Minibinder design against a MarR family protein

The target was a MarR family protein from Pseudonocardiaceae, or possibly one domain of it. The site lay mostly on its helices, with a short loop at one side, and the starting binder was a helical miniprotein of 73 residues. All structures and binding effects described here came from computation, with nothing measured.

Target sequence: MLNLVHESSGEMTVGGLAGGMGVAQPVASRTVAACIADGLLRRAASQADGRRTVLELTGAGEAERRRFASEQRETFELITTAWTAAERDQFARFLIRYSQDSSNWPSRRTSSDSE

Starting binder: PVPISLEEWDRVVATDPGAAAFAALLRQIAEALVVSLDLSGEDKREVRQAAIRLIQIPAGRVAERRRREREGQ

Predicted complex (target, then binder):
Amino acid sequence: MLNLVHESSGEMTVGGLAGGMGVAQPVASRTVAACIADGLLRRAASQADGRRTVLELTGAGEAERRRFASEQRETFELITTAWTAAERDQFARFLIRYSQDSSNWPSRRTSSDSE
Amino acid sequence: PVPISLEEWDRVVATDPGAAAFAALLRQIAEALVVSLDLSGEDKREVRQAAIRLIQIPAGRVAERRRREREGQ
């Protein structure tokens, strides 16, 4: 969630976080409330529409985001030590491709679209 | 994909250890790619959405099984 807020350039809403995390809005709202209570996020007025509430990283939130991102990056680099840069990129492309191809699930066609 | 509400999605992941473990792994992989690779904003979104879609497959099967059990099947 903190990475999504960072990437949003200060216009992230709770609804946007729910979409980006793939969770229902009540789950996103509870997670946001916990981050605010921990001092990692705060609510602010949108620059585009001053009546709209958006989420911002605090200084502590940005520090936590950087630390967590560094740990994730280091772990990924260790796991993929023997991989080329091209192989790392291709892993992302294969993940996307596998996801797209799963919408043409053969077992569903066999069982539900019976001829 | 099984059409279920996002709330039913969240209940399945919260209450089925296998679905929860699979979801955690895919979310972890997606974020690792996002922070480690020099991806465009669109590619970051696509990687995250790919993980979300893939998480839905086993959770949808669990939800469908539970629905049939409630209906006496």

The binder's first helix met the target's loop at Ala24, its second lay across target Phe76 and Phe91, and its third ran along target Leu95 to Ser99. All mutations were in the binder. Each design was compared with the working design, the best so far, which at first was the starting binder.

With glycine in place of Leu26 and tryptophan in place of Val47, the design was expected to be a much weaker binder. Val47 had packed against target Ile96, while Leu26 had only grazed target Leu95. No reliable bound structure emerged. Tryptophan may have been too large, or glycine may have loosened the second helix.

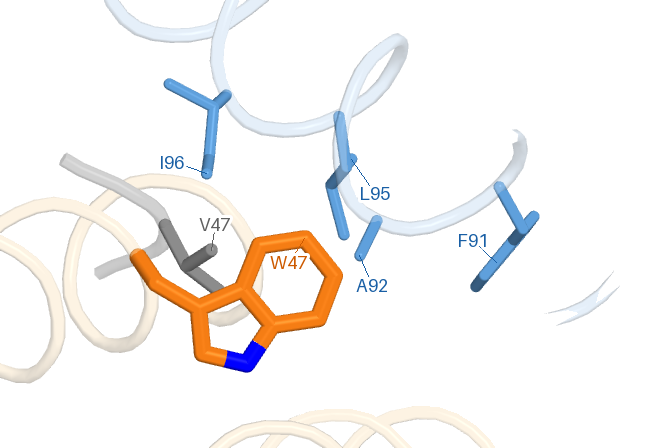
Tryptophan in place of Val47 near target Leu95 and Ile96, with the old side chain gray, the new one orange and target residues blue. Here and below, any dashes link polar atoms that lie close in one sampled model; only those that persist from model to model count as bonds in the text.

Alanine in place of Leu33 and serine in place of Val35 also gave what was expected to be a much weaker binder. Leu33 had nestled against target Phe76, Phe91 and Ala92, and Val35 against target Ala69, Gln72 and Arg73. The binding mode became uncertain, plausibly because both smaller side chains buried less nonpolar surface.

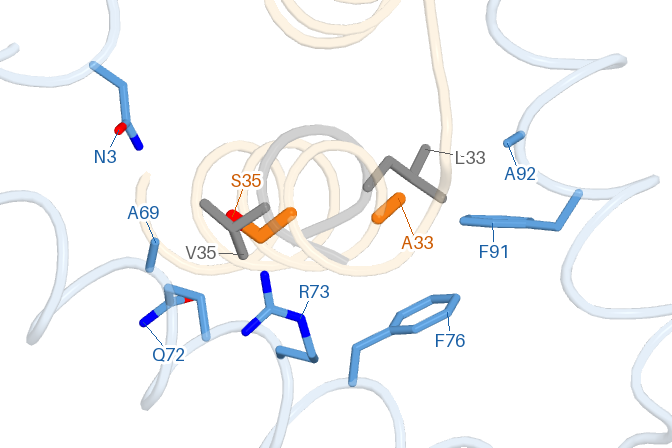
Alanine at 33 and serine at 35, with target Gln72, Arg73, Phe76 and Phe91.

A design with lysine in place of Arg27 and phenylalanine in place of Leu33 was expected to bind more weakly. Arg27 had hydrogen-bonded to the backbone of target Met21, which the shorter lysine might not reach. Phenylalanine stayed hydrophobic, but its rigid ring may have fitted poorly among the target's own rings. Without a dependable complex, neither idea could be checked.

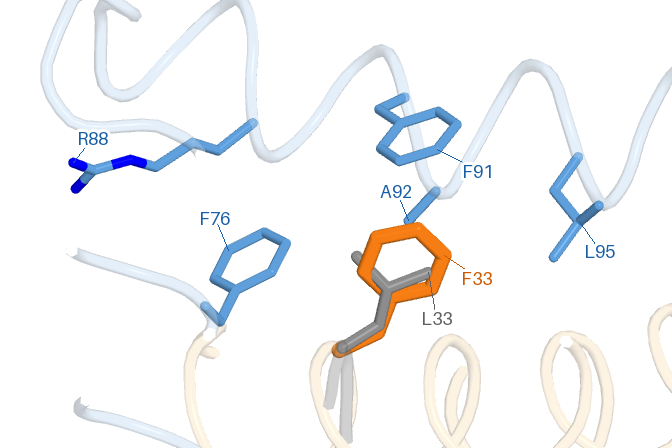
Phenylalanine in place of Leu33, with target Phe76, Phe91 and Ala92.

Aspartate in place of Leu26, paired with leucine in place of Ile29, was expected to make a far weaker binder. Ile29 had rested on target Phe91, and leucine branches differently. Aspartate would have put a charge near hydrophobic target Leu95, a likely cost, although the binder could not be placed with confidence.

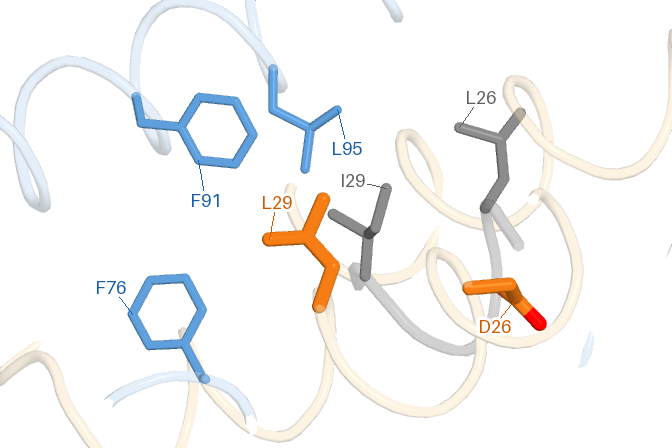
Aspartate at 26 and leucine at 29, with target Phe76, Phe91 and Leu95.

A weaker binder was expected from valine in place of Glu7 and phenylalanine in place of Leu33. Binder Glu7 had lain against target Ala24, and no trustworthy arrangement remained. A second decline with phenylalanine at 33, now beside a different mutation, cast suspicion on the ring without proving it responsible.

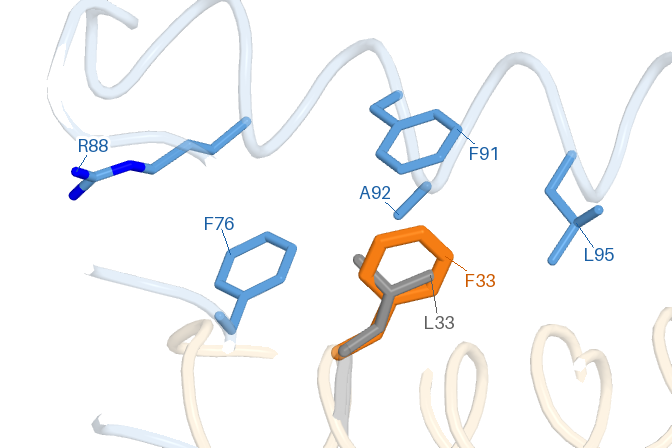
Phenylalanine in place of Leu33, with target Phe76, Arg88 and Phe91.

The design combining valine in place of Leu6, arginine in place of Lys44 and tryptophan in place of Ala50 was expected to be a much weaker binder. Leu6 had touched target Ala24, and Lys44 had only brushed target Glu7. Ala50 had sat against target Leu95 and Ile96, its backbone hydrogen-bonded to target Ser99. The complex was poorly defined, perhaps because so close an approach left no room for tryptophan.

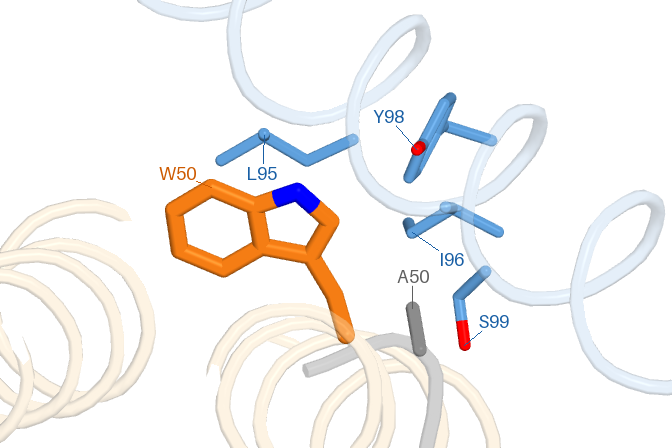
Tryptophan in place of Ala50, with target Leu95, Ile96 and Ser99.

With glutamate in place of both Asp10 and Leu37, and arginine in place of Ala50, a far weaker binder was expected. Asp10 had hydrogen-bonded to the backbone of target Ala24, and Leu37 had leaned on target Arg88. Glutamate could in principle pair with that arginine, but no convincing complex formed. As with tryptophan, bulk at 50 may have held the helices apart.

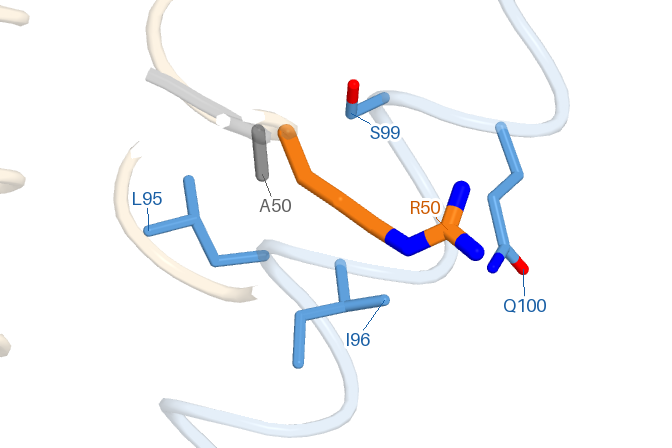
Arginine in place of Ala50, laid onto the earlier design's pose, with target Leu95, Ile96 and Ser99.

Valine in place of Ile29 and lysine in place of Leu37 were together expected to yield a much weaker binder. Valine offered target Phe91 less surface, and lysine would have brought a positive charge toward target Arg88. The bound position was again uncertain. With either charge at 37 now part of a decline, leucine's nonpolar packing seemed a better match there.

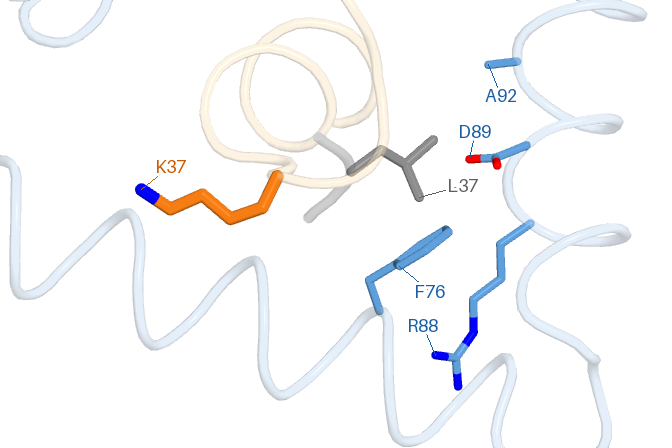
Lysine in place of Leu37, laid onto the earlier design's pose, with target Arg88 and Asp89.

With serine in place of Trp9 and glutamate in place of Gln28, the design was expected to be a much stronger binder. Position 9 had no lasting target contact before or after, and position 28 still only skimmed target Gln72. Elsewhere, binder Asp43 gained a salt bridge to target Arg93. The local contacts did not explain the gain, and neither mutation could be credited alone. Both entered the working design.

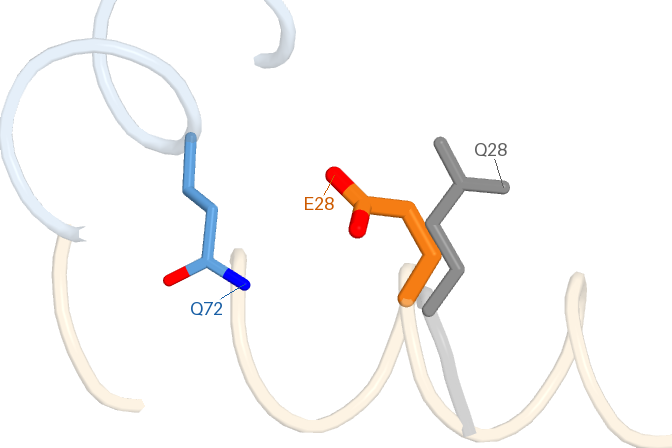
Glutamate in place of Gln28, with target Gln72.

Phenylalanine in place of both Leu26 and Leu33, with proline in place of the new Glu28, was expected to produce a far weaker binder. No credible complex was found. Proline lacks the backbone hydrogen that a helix needs, so it may have distorted the second helix, while the rings may have crowded the hydrophobic face meeting target Phe76, Phe91 and Leu95.

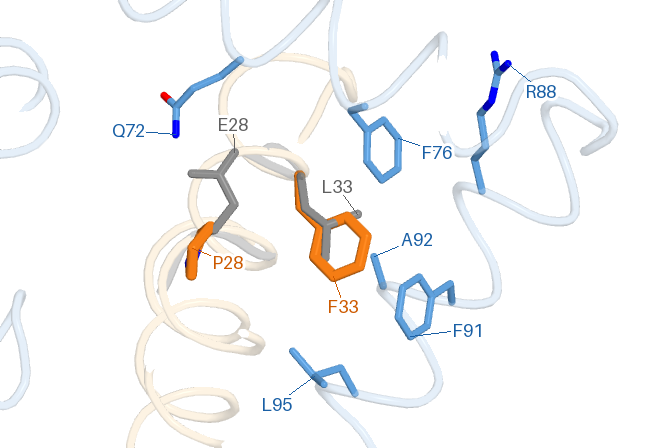
Proline at 28 and phenylalanine at 33, with target Gln72, Phe76 and Phe91.

Leucine in place of Pro1 and valine in place of Ile57 left the design expected to bind about as well as before. Pro1 had scarcely reached target Ser102, whereas leucine packed on target Trp105. Position 57 kept its glancing contact with Ser102. The added hydrophobic contact at this edge brought no net benefit, and neither mutation was kept.

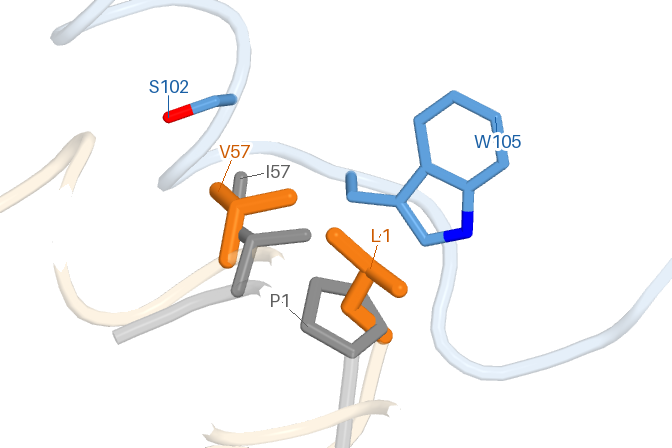
Leucine at 1 and valine at 57, with target Ser102 and Trp105.

The design with methionine in place of Leu37 and glutamate in place of Gln56 was expected to be a weaker binder. Methionine kept the packing on target Arg88 and also reached target Asp89, while position 56 stayed out of steady contact. These contacts did not account for the decline, though methionine's greater flexibility could have been a cost.

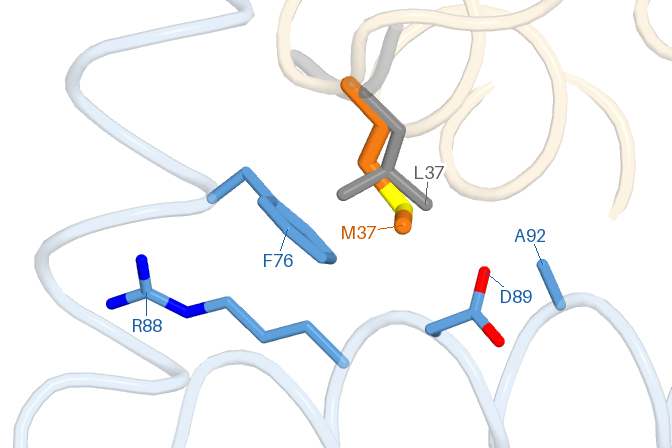
Methionine in place of Leu37, with target Arg88 and Asp89.

Proline in place of Gly41 and arginine in place of Glu46 were expected to give an equally strong binder, roughly speaking. Position 41 made no steady target contact either way. Arginine packed on target Ile96 as glutamate had, suggesting that the side chain's carbon stem mattered more than its charge. The working design stayed as it was.

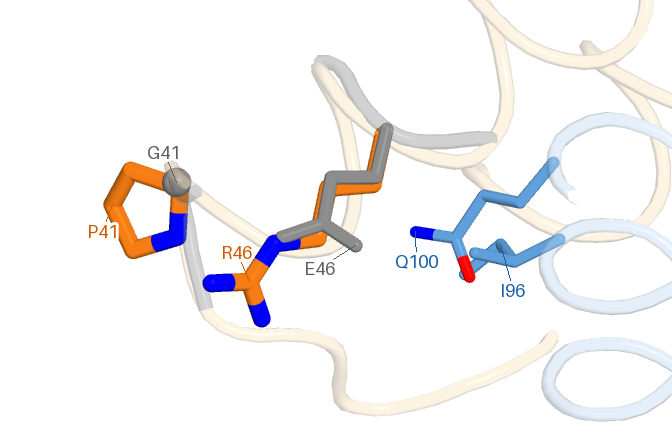
Proline at 41 and arginine at 46, with target Ile96 and Gln100.

Glutamine in place of Glu31 and lysine in place of Arg48 made what was expected to be a much weaker binder. Position 31 traded its hydrogen bond to target Asn3 for packing on target Gln72. Lysine preserved the salt bridge to target Glu7 but lost arginine's packing on target Leu4. Binder Leu6 and Arg27 also let go of target Val23, Ala24 and Met21, so these conservative mutations appeared to loosen a wider region.

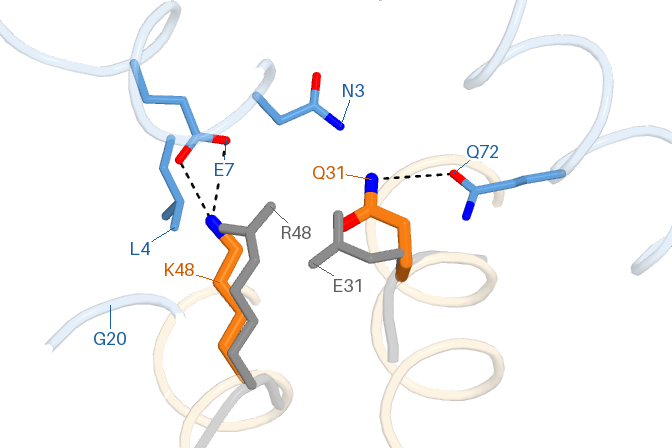
Glutamine at 31 and lysine at 48, with target Asn3, Leu4, Glu7 and Gln72.

A much weaker binder was expected with glutamate in place of Leu39 and threonine in place of Gln56. Leu39 had made only marginal contact with target Arg93, and Gln56 had no steady partner, so the contacts offered little explanation for the loss of a well-defined complex. Leu39 may have supported the binder's own fold, and threonine favors helices less than glutamine does.

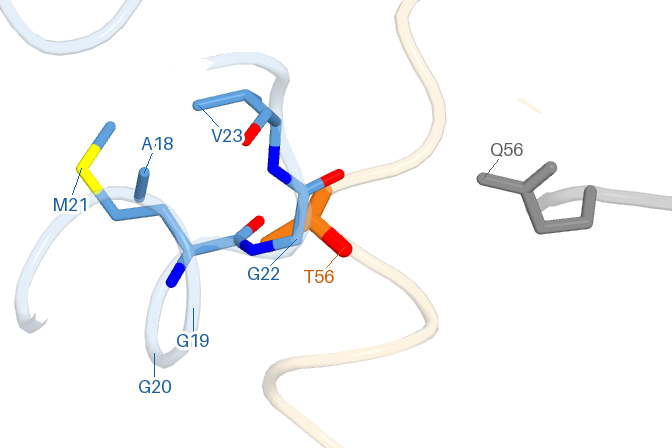
Threonine in place of Gln56, laid onto the earlier design's pose, with target Gly19 to Val23.

With glutamate in place of Asp10 and glutamine in place of Arg53, the design was expected to be a comparable binder. Glutamate retained the hydrogen bond to target Ala24 and the packing on target Val23 and Val27, and it packed on Ala24 as binder Glu7 withdrew. Glutamine still hydrogen-bonded to target Ser99 but no longer packed against it. Preserving the hydrogen bonds may have been enough. Neither mutation was carried forward.

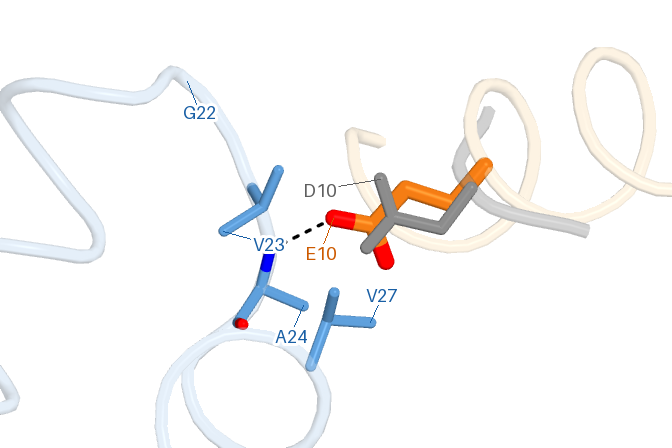
Glutamate in place of Asp10, with target Val23, Ala24 and Val27.

Isoleucine in place of Val12, tyrosine in place of Phe22 and lysine in place of Pro58 were expected to make a stronger binder. None of these positions held a steady target contact before or after. Binder Ile57 settled onto target Ser102, while binder Leu6 left target Val23 and the Asp43 salt bridge to target Arg93 disappeared. The benefit was presumably indirect, perhaps from a more regular third helix without proline. All three joined the working design.

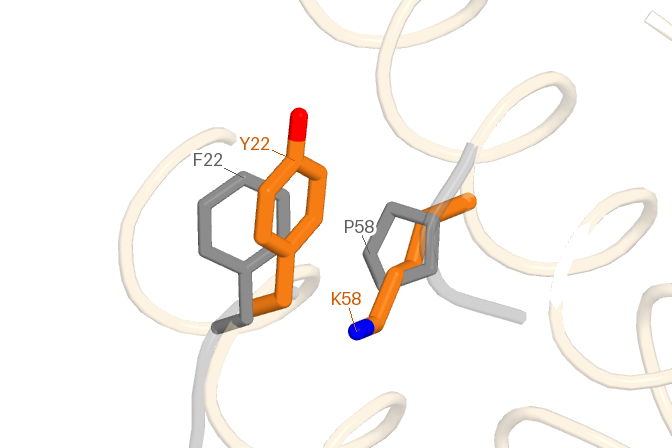
Tyrosine at 22 and lysine at 58, with no target residue near enough to be drawn.

The design with glutamate in place of Asp10, asparagine in place of Arg27 and isoleucine in place of Arg48 was expected to be a far weaker binder. All three positions lost their hold, on the target's Ala24 region, Met21, and Leu4 and Glu7 respectively. Hydrogen bonds from binder Glu31 to target Asn3 and binder Arg53 to target Ser99 also went, though Arg53 now packed on target Ser103. Since glutamate at 10 had been tolerated earlier, losing the long, charged arginines was the likelier cause.

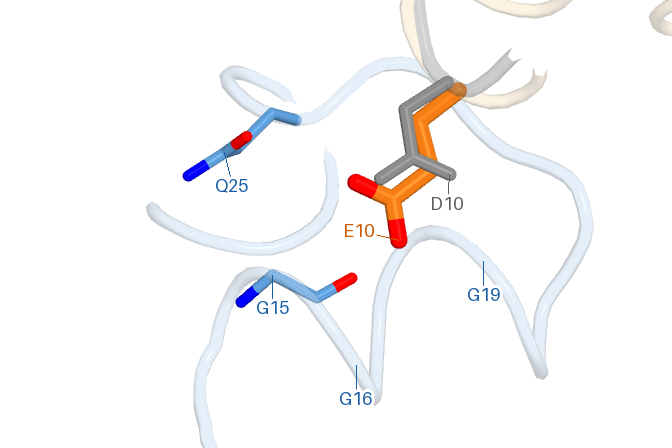
Glutamate in place of Asp10, with the old binder laid onto the new pose, near target Gly15, Gly16, Gly19 and Gln25.

Lysine in place of Arg27 and phenylalanine in place of Val35 were expected to result in a much weaker binder. Lysine lost the hydrogen bond to target Met21. Phenylalanine reached target Asn3 and Phe68 and kept the backbone hydrogen bond to target Arg73, but stopped packing on that residue. Binder Glu31 shifted from Asn3 to Phe68, and binder Ser36 met Arg73. The ring may have displaced its neighbors, though lysine could also have caused the decline.

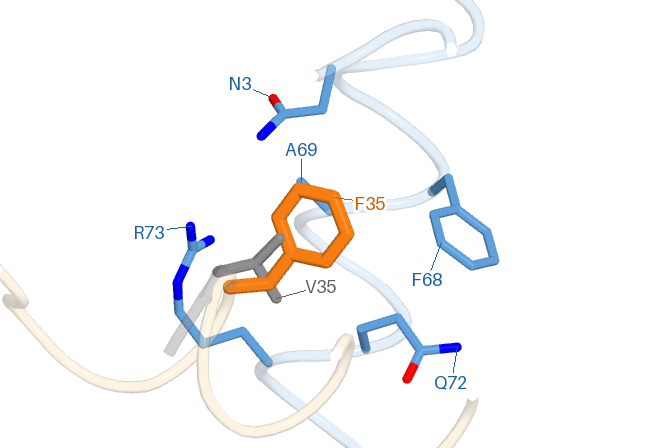
Phenylalanine in place of Val35, with target Asn3, Phe68, Gln72 and Arg73.

The best design overall carried Ser9, Ile12, Tyr22, Glu28 and Lys58. It had a confidently modelled interface and was expected to be a much stronger binder than the start.

Final binder: PVPISLEESDRIVATDPGAAAYAALLREIAEALVVSLDLSGEDKREVRQAAIRLIQIKAGRVAERRRREREGQ

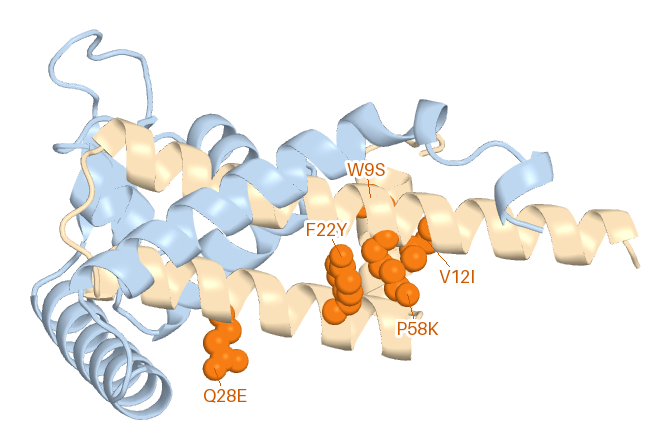
The whole final complex, with the target pale blue, the binder pale orange and side chains differing from the start as orange spheres.

The predictions favored keeping the central contacts and varying positions with little or no target contact, though such changes did not always help. Because mutations came in groups, each preference remained an inference. The target's hydrophobic surface suited medium aliphatic side chains: binder Ile29 and Leu33 around target Phe76 and Phe91, Val35 by target Arg73, and Val47 on target Ile96. Binder Leu37 suited target Arg88, and position 50 appeared to need a small residue against target Leu95 and Ile96.

Around this core, the predictions favored binder Arg27 for the backbone of target Met21, Arg48 for target Leu4 and Glu7, Glu31 for target Asn3, an acidic residue at 10 for target Ala24, and a hydrogen-bonding one at 53 for target Ser99. They argued against aromatic rings at 33, 35, 47 and 50, charges at 26, 37 and 50, shrinking the core side chains, proline within the second helix, and treating lysine as a stand-in for Arg27 or Arg48.